A helical tyrosine, flanked by serine and glutamate, marked the binding site on a CspA-family cold shock protein from Mucilaginibacter, the target of this antibody Fv. All structures and binding effects described here were computed, and none was measured.

Target: MATSQNQKAYVTDMERDLTFFGSVKSLTEHNGILTICMSEAAVYEYSSSNYLYQEVEISFSRPKSVIHIEEA

Starting Fv: VH: QVQLVQSGAEVKKPGASVKVSCKASGYTSTSRYMNWVRQAPRQGLEWMGMINLYSDNTRYAQKFKDRVTMTRDTSTSTVYMELSSLRSEDTAVYYCARLEFHPGAARAFDYWGQGTLVTVSS VL: DIVMTQTPLSLSVTPGQPASISCRSSESLVNFFGKNSLYWYLHKPGQPPQLLIYLASNRYSGVPDRFSGSGSGTDFTLKISRVEAEDVGVYYCMQSKQFPFTFGGGTKVEIK

This is the structural model for those sequences.
């Protein structure tokens, strides 16, 4: 499942127990690593859905195997 | 299809410990969290805690935190729950249950093991 | 801890008649996404619990449409429009808005 650029999505890092909800500005994959850039991302603890903080811009690279993405 | 198969029933004396296993099989053997829920006779369901299957981090209900340990063996897709210092009120059926991600940030137990009866008696 | 209170404790229902189960929480179950983190399970004799309703009102895959959930905030209802023999068991509401996850006390549904 792939998320289109500029689509709102829930990006969950299952290992860190974090969900990012915001606009996906870029999503690329290289050698099993996803690199994701998001804007206006609200950050939540995945297991509890507790709001933690918000990022205007965030970029991160994580193993594809720990990331779950769902378009909003 | 996902199956959670638990170890068999156990009879224990007060003060002993019990270790219940839960083996996952099927397409979603990489479940995100394994939870343990118990039901004492004529009582409702009680959440005991969970283990994150990516980090091994655990979270225990306060009632059990000093007596429960949850671990996993990734090579066998098996999760363990150990409860120590058993008392008669720990007599219950113990279930493993998988927490799965659902749209809208749902946190639901959609797959349950068959249950393991633990009887604690003098 | 969020206390979940179910009523009634038991129901004895003539086949084909409706049933209604109430669940009240001690705190609002509305999460940050504006969703009610409330779930309904059926525990049939000899089987593990099974998920019926997620996020208060959504039927889980394979659940018959005679089951419906409603409510918000602190007051929730599970309705069975026409009770069938296979619906016998104990129904539980559960919240997963915050730790520890907590269940209602259960409602036993029987056929009379």
């Amino acid at each position: 499942m792939a998320t289109s650029q500029n689509q709102k999505a829930y990006v969950t890092d299952m290992e860190r127990d974090l969900t990012f909800f915001g606009s996906v500005k870029s999503l690329t994959e290289h050698n099993g690593i996803l690199t994701i850039c998001m804007s206006e991302a609200a950050v939540y603890e995945y297991s509890s859905s507790n709001y933690l903080y918000q990022e205007v811009e965030i970029s991160f690279s994580r193993p594809k195997s720990v990331i779950h993405i769902e378009e909003a | 299809q996902v199956q959670l198969v638990q170890s068999g029933a156990e009879v224990k004396k007060p003060g002993a410990s019990v270790k219940v296993s839960c083996k996952a099989s099927g397409y979603t053997s990489t479940s995100r969290y394994m939870n343990w829920v118990r039901q004492a006779p004529r009582q409702g369901l009680e959440w005991m805690g969970m283990i994150n299957l990516y980090s091994d981090n655990t979270r225990y209900a306060q009632k059990f935190k000093d007596r429960v340990t949850m671990t996993r063996d990734t090579s066998t897709s098996t999760v363990y729950m150990e409860l120590s210092s058993l008392r008669s009120e720990d007599t219950a059926v113990y279930y493993c249950a998988r927490l799965e991600f659902h749209p809208g940030a749902a946190r639901a137990f959609d797959y349950w093991g068959q249950g393991t009866l633990v009887t604690v008696s003098s | 801890d969020i206390v979940m209170t179910q009523t009634p404790l038991s129901l004895s229902v003539t086949p084909g008649q409706p049933a209604s189960i109430s669940c009240r929480s001690s705190e609002s179950l509305v999460n940050f996404f504006g969703k009610n983190s409330l779930y309904w399970y059926l525990h049939k004799p000899g089987q593990p619990p099974q998920l019926l309703i997620y996020l208060a009102s959504n039927r889980y895959s394979g659940v018959p449409d005679r089951f419906s959930g409603s409510g918000s905030g602190t007051d929730f209802t599970l309705k069975i429009s026409r009770v069938e023999a296979e619906d016998v068991g104990v129904y539980y509401c559960m919240q997963s808005k915050q730790f520890p996850f907590t269940f209602g006390g259960g409602t036993k549904v029987e056929i009379k």

Numbering is sequential along each chain. Antibody residues are labelled heavy or light, and unlabelled residues belong to the target. Each step was compared with the baseline, the best design up to that point.

## Step 1: Two CDR1 rings

Heavy Y33->G with light F32->P made the Fv less likely to bind, by the model. Heavy Y33 had hydrogen-bonded to D17 and rested against Y46 and S47, while light F32 had met Y44 and Y51. The variant could not be placed reliably, and either missing ring might have been responsible.

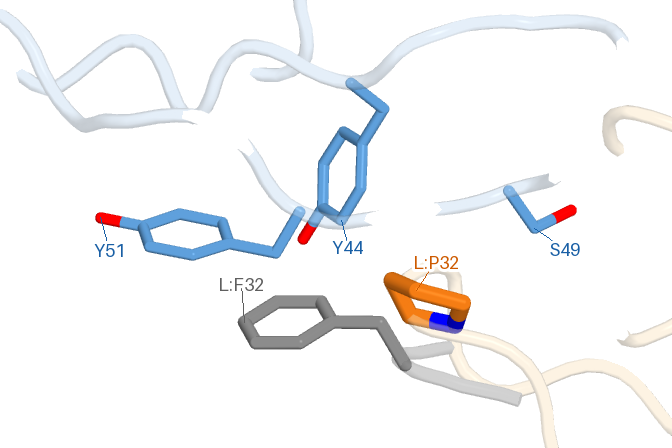
Light F32->P near Y44, S49 and Y51, with the old side chain gray, the new one orange and target residues blue. These views use one predicted model apiece and draw its polar contacts as dashes; the text goes by what most predictions agree on, which may be fewer bonds.

## Step 2: The CDR3 margins

Predicted binding was essentially unchanged by heavy P103->L and light F101->N. The original residues had only grazed E70 and S47, respectively, and neither replacement kept a steady contact, suggesting that those touches mattered little.

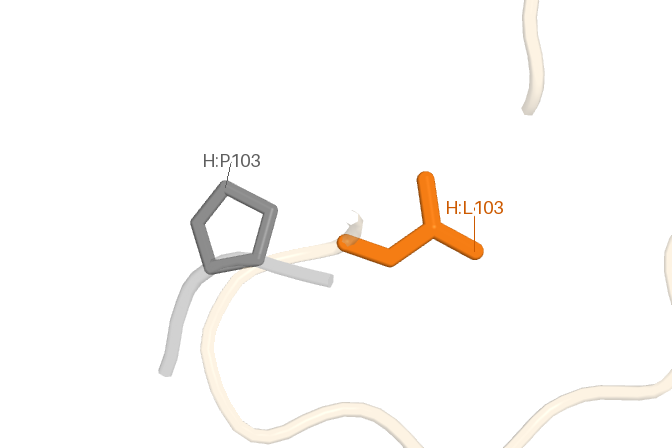
Heavy P103->L, with the old binder superimposed on the new pose.

## Step 3: Heavy 52 and 103

With heavy N52->E and heavy P103->H, the model judged binding less likely. No dependable pose emerged. Heavy N52 had hydrogen-bonded to the M14 backbone; glutamate lacks its donor group and may also have been repelled by E15 and D17.

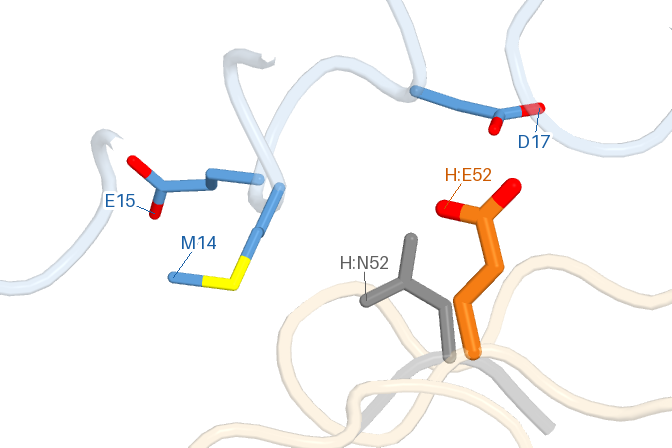
Heavy N52->E beside M14, E15 and D17.

## Step 4: Hydrophobic residues in CDR-H3

Heavy P103->F and heavy R107->I lowered the modelled likelihood of binding. The arginine had lain against Y46 and S47, hydrogen-bonding to S49 and the Y46 backbone. An isoleucine side chain cannot make those bonds, although the variant's geometry remained uncertain.

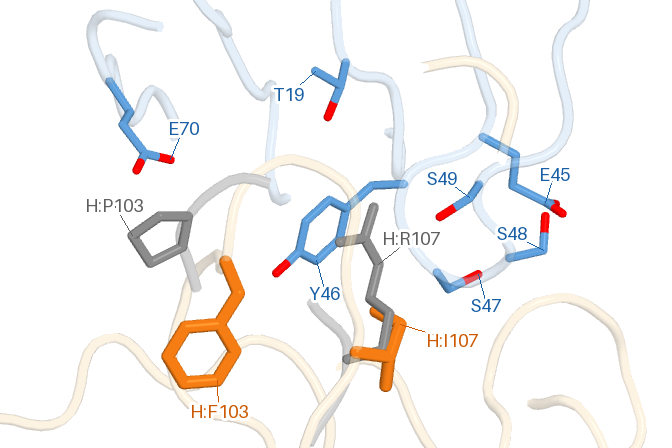
Heavy R107->I and heavy P103->F with Y46, S47, S49 and E70.

## Step 5: Heavy 101 and 107

The variant carrying heavy F101->V and heavy R107->Y was less likely to bind, by the model, and had no clear placement. Valine was perhaps too short to reach Y46 and H68 as phenylalanine had, and the arginine was again absent.

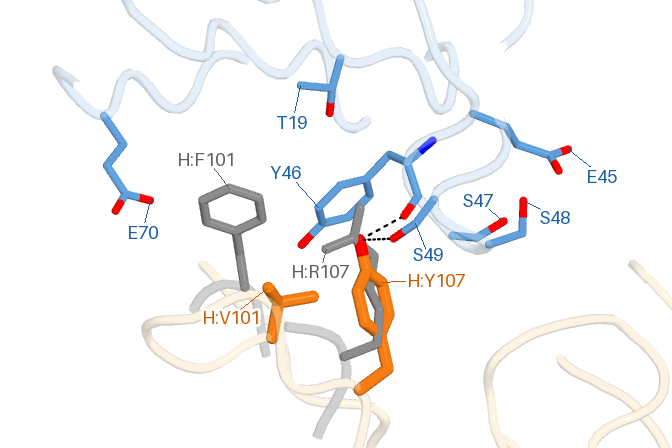
Heavy R107->Y and heavy F101->V with Y46, S47, S49 and E70.

## Step 6: Aromatics in both CDR3 loops

Pairing heavy R107->F with light F99->Y reduced the predicted chance of binding. Light F99, which had leaned on S47 and S48, gained only a hydroxyl. Losing arginine's hydrogen-bond donors seemed the likelier cause, but no trustworthy pose confirmed it.

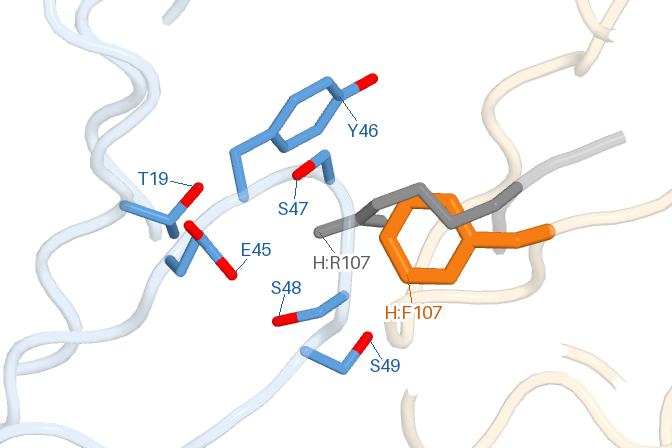
Heavy R107->F beside the target stretch from E45 to S49.

## Step 7: Heavy 107 and light 33

After heavy R107->E and light F33->H, binding was less likely in the model. The first substitution reversed a charge near E45, and the second put a more polar ring where phenylalanine had met Y10, F21 and Y44. The new contacts could not be established.

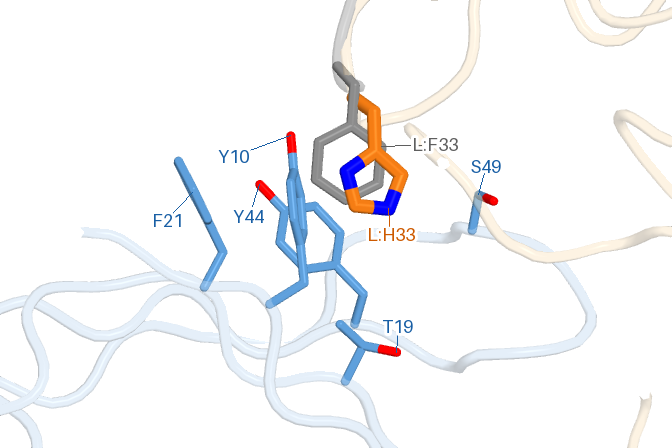
Light F33->H near Y10, F21 and Y44, with the variant superimposed on the earlier pose.

## Step 8: Heavy 54 and light 96

Heavy Y54->L with light S96->G left the prediction about level. Leucine kept the tyrosine's packing against M14 and E15 but lost V66, so an aliphatic group apparently sufficed in this part of CDR-H2. Light 96 had no persistent contact in either form.

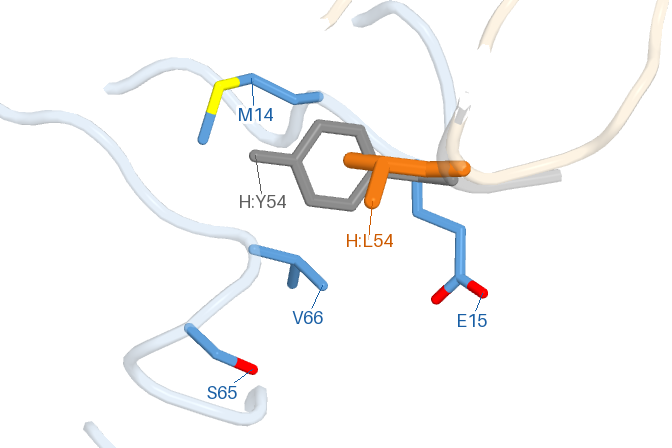
Heavy Y54->L among M14, E15, S65 and V66.

## Step 9: Heavy 105 and light 97

The model found the Fv about as likely to bind with heavy A105->I and light K97->Y. Isoleucine reached Y10, which alanine had not, while light 97 still only brushed S48. Light F32 lost its packing with Y44, possibly offsetting the gain.

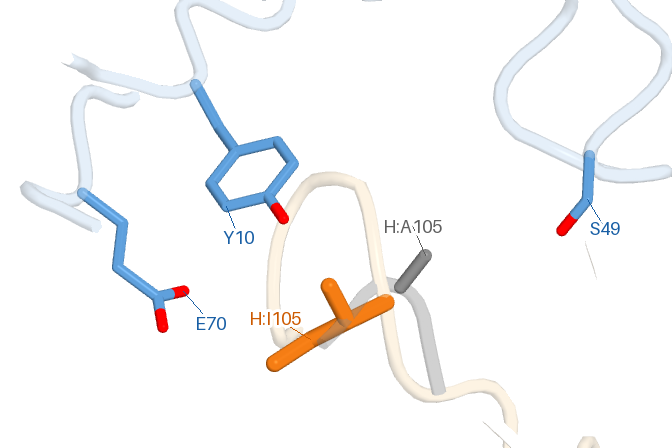
Heavy A105->I near Y10, S49 and E70.

## Step 10: Larger polar side chains

Heavy N52->Y and light S96->Q made no appreciable difference to predicted binding. Tyrosine hydrogen-bonded to the backbone of E15 instead of M14, plausibly an even exchange. The glutamine skimmed S48, and heavy A105 settled against Y10.

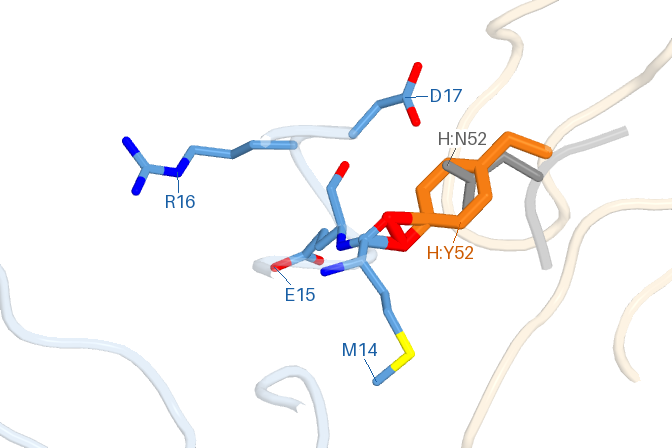
Heavy N52->Y alongside M14, E15, R16 and D17.

## Step 11: Heavy 54 and 101

Combining heavy Y54->N with heavy F101->W made binding less likely, by the model. Asparagine offered less surface to M14, E15 and V66, while tryptophan needed more room beside Y46 and H68. No reliable structure resulted, and neither substitution could be singled out.

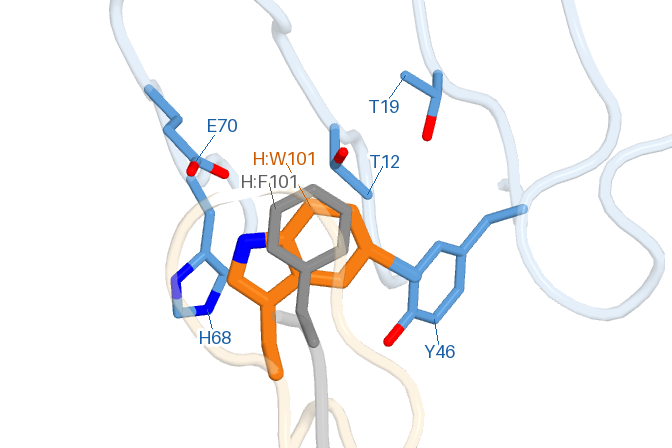
Heavy F101->W near T12, Y46, H68 and E70.

## Step 12: Two light-chain phenylalanines

Light F33->A and light F101->H left the computed likelihood of binding similar, so the starting Fv remained the baseline. Alanine retained Y10 but gave up F21 and Y44, and light 101 stayed at the fringe of S47. Neighbouring light F32 picked up Y10, T19 and S49, which may have compensated.

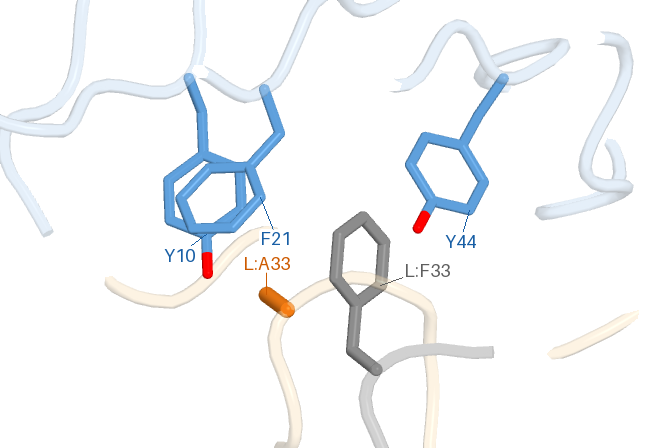
Light F33->A facing Y10, F21 and Y44.

## Step 13: Heavy 105 and light 96

Heavy A105->G with light S96->N made the Fv more likely to bind, by the model, and both entered the baseline. Where alanine had made no steady contact, the glycine backbone hydrogen-bonded to E70, perhaps because the loop could now approach the carboxylate. The asparagine lightly touched S48 and S49.

Elsewhere, heavy Y33 gained packing with D17 and a bond to the M14 backbone, heavy M50 met S47, and heavy R32 left M14. Neither substitution was tested alone.

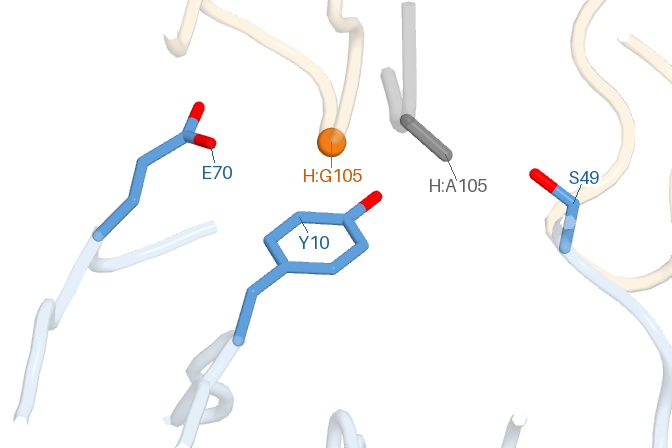
Heavy A105->G near Y10, S49 and E70.

## Step 14: Heavy 32 and 101

With heavy R32->P and heavy F101->M, predicted binding became far more likely, and both were carried forward. Proline packed against M14 and Y46, where arginine no longer held a contact; its compact nonpolar ring plausibly suited those side chains. Methionine kept the partners that phenylalanine had in the baseline: T12, M14, Y46 and H68.

Heavy Y33 lost its M14 contacts and heavy M50 eased away from S47, so the contacts only partly explained the size of the gain.

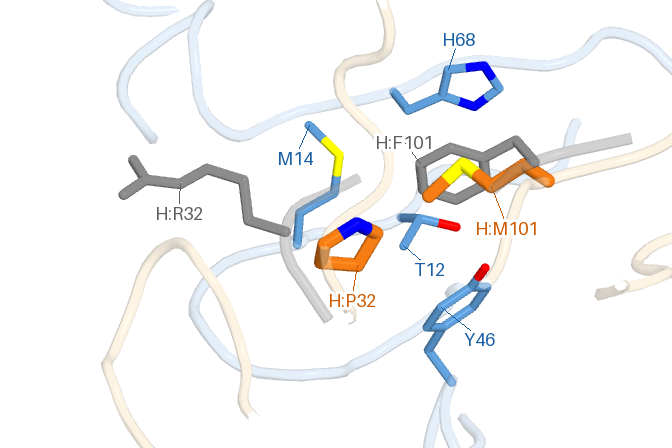
Heavy F101->M and heavy R32->P with T12, M14, Y46 and H68.

## Step 15: Two CDR-H2 positions

Heavy M50->Q and heavy N52->L lowered the modelled chance of binding. Glutamine gained a hydrogen bond to S47, but leucine forfeited the bond to the M14 backbone and merely grazed M14, E15 and D17. Heavy P32 also lost Y46 and light F32 lost Y51, although heavy R107 added packing with S47. Together with steps 3 and 10, this suggested a preference for a hydrogen-bond donor at heavy 52.

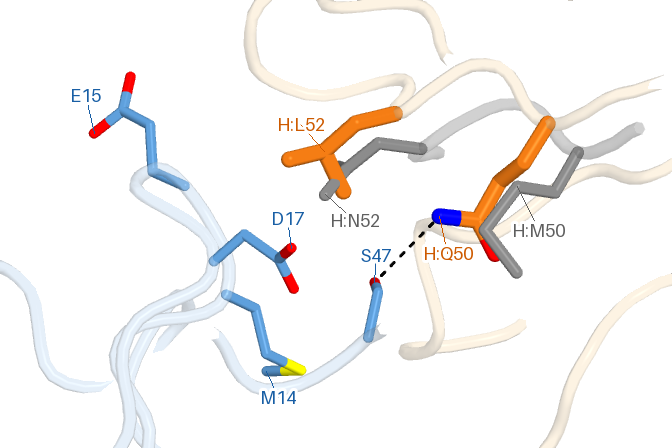
Heavy N52->L and heavy M50->Q with M14, E15, D17 and S47.

## Step 16: Heavy 31 and 107

The model rated the variant with heavy S31->G and heavy R107->I less likely to bind. Isoleucine lay against Y46 and S47 but lacked arginine's hydrogen bonds to their backbones and to S49. Heavy 31 only traded a faint contact with M14 for one with Y46, pointing to the missing bonds as the probable cause.

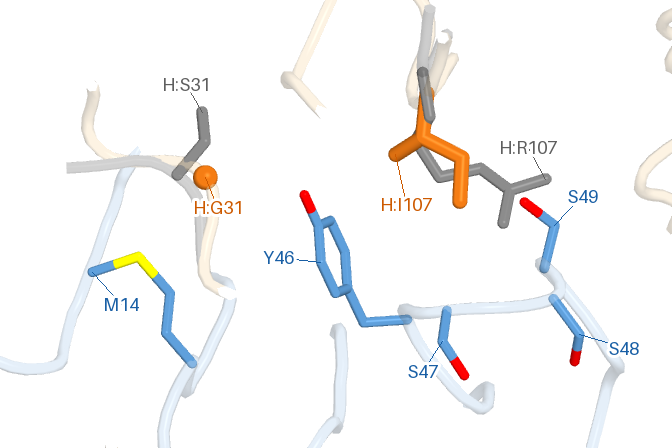
Heavy R107->I and heavy S31->G with M14, Y46, S47 and S49.

## Step 17: Heavy 101 and light 33

Heavy M101->W and light F33->I raised the predicted likelihood of binding, and both were kept. Tryptophan lost T12 but still packed against M14, Y46 and H68, adding a hydrogen bond to H68. Isoleucine held F21 and Y44 and also reached Y10. Either could have helped. Tryptophan had fared differently in step 11, perhaps because of the accompanying heavy Y54->N or the earlier baseline.

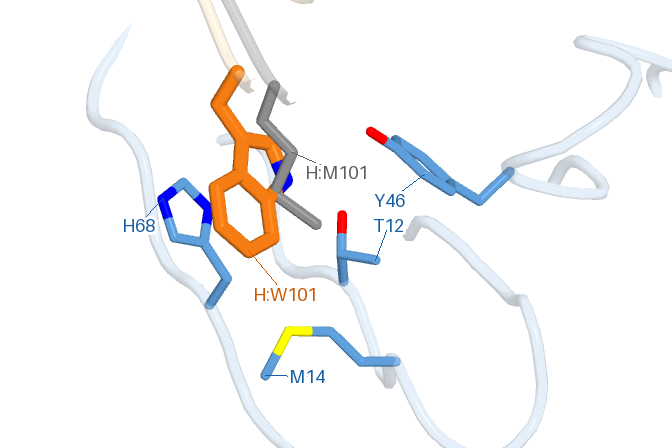
Heavy M101->W among T12, M14, Y46 and H68.

## The resulting Fv

The step 17 design was the best overall and, by the model, far more likely to bind than the start, with a confidently predicted interface. It carried heavy R32->P, heavy F101->W, heavy A105->G, light F33->I and light S96->N.

Final Fv: VH: QVQLVQSGAEVKKPGASVKVSCKASGYTSTSPYMNWVRQAPRQGLEWMGMINLYSDNTRYAQKFKDRVTMTRDTSTSTVYMELSSLRSEDTAVYYCARLEWHPGGARAFDYWGQGTLVTVSS VL: DIVMTQTPLSLSVTPGQPASISCRSSESLVNFIGKNSLYWYLHKPGQPPQLLIYLASNRYSGVPDRFSGSGSGTDFTLKISRVEAEDVGVYYCMQNKQFPFTFGGGTKVEIK

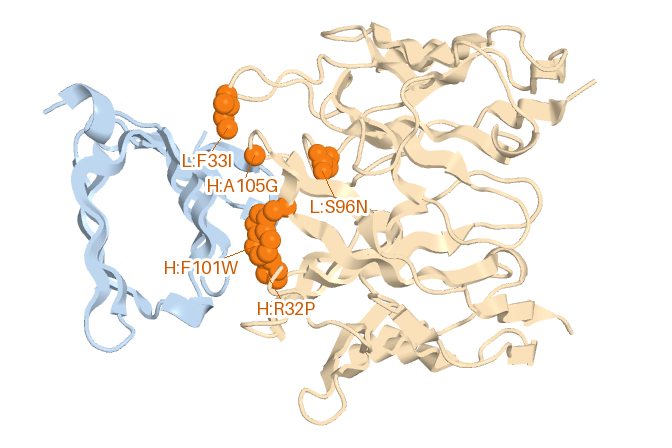
The final complex, with the target pale blue, the binder pale orange and side chains that differ from the start as orange spheres.

## What the target favored

The predictions favored nonpolar packing around M14 and Y46, supplied by proline at heavy 32 and a large side chain at heavy 101, where tryptophan also bonded to H68. Tyrosine or leucine served at heavy 54. Hydrophobic residues at light 32 and 33 covered the aromatic patch of Y10, F21, Y44 and Y51, with light 33 tolerating a range of sizes, while light F99 covered S47 and S48.

The preferred designs also kept polar anchors: heavy R107 for S49 and the Y46 and S47 backbones, heavy Y33 for D17, and a donor at heavy 52 for the backbone around M14. Glycines at heavy 104 and 105 offered backbone bonds to E70, and heavy R59, never varied, formed a salt bridge with E45.

Although substitutions always came in pairs, the predictions argued most consistently against replacing heavy R107. They also cautioned against glutamate or leucine at heavy 52, and against removing the rings of heavy Y33 and light F32 together.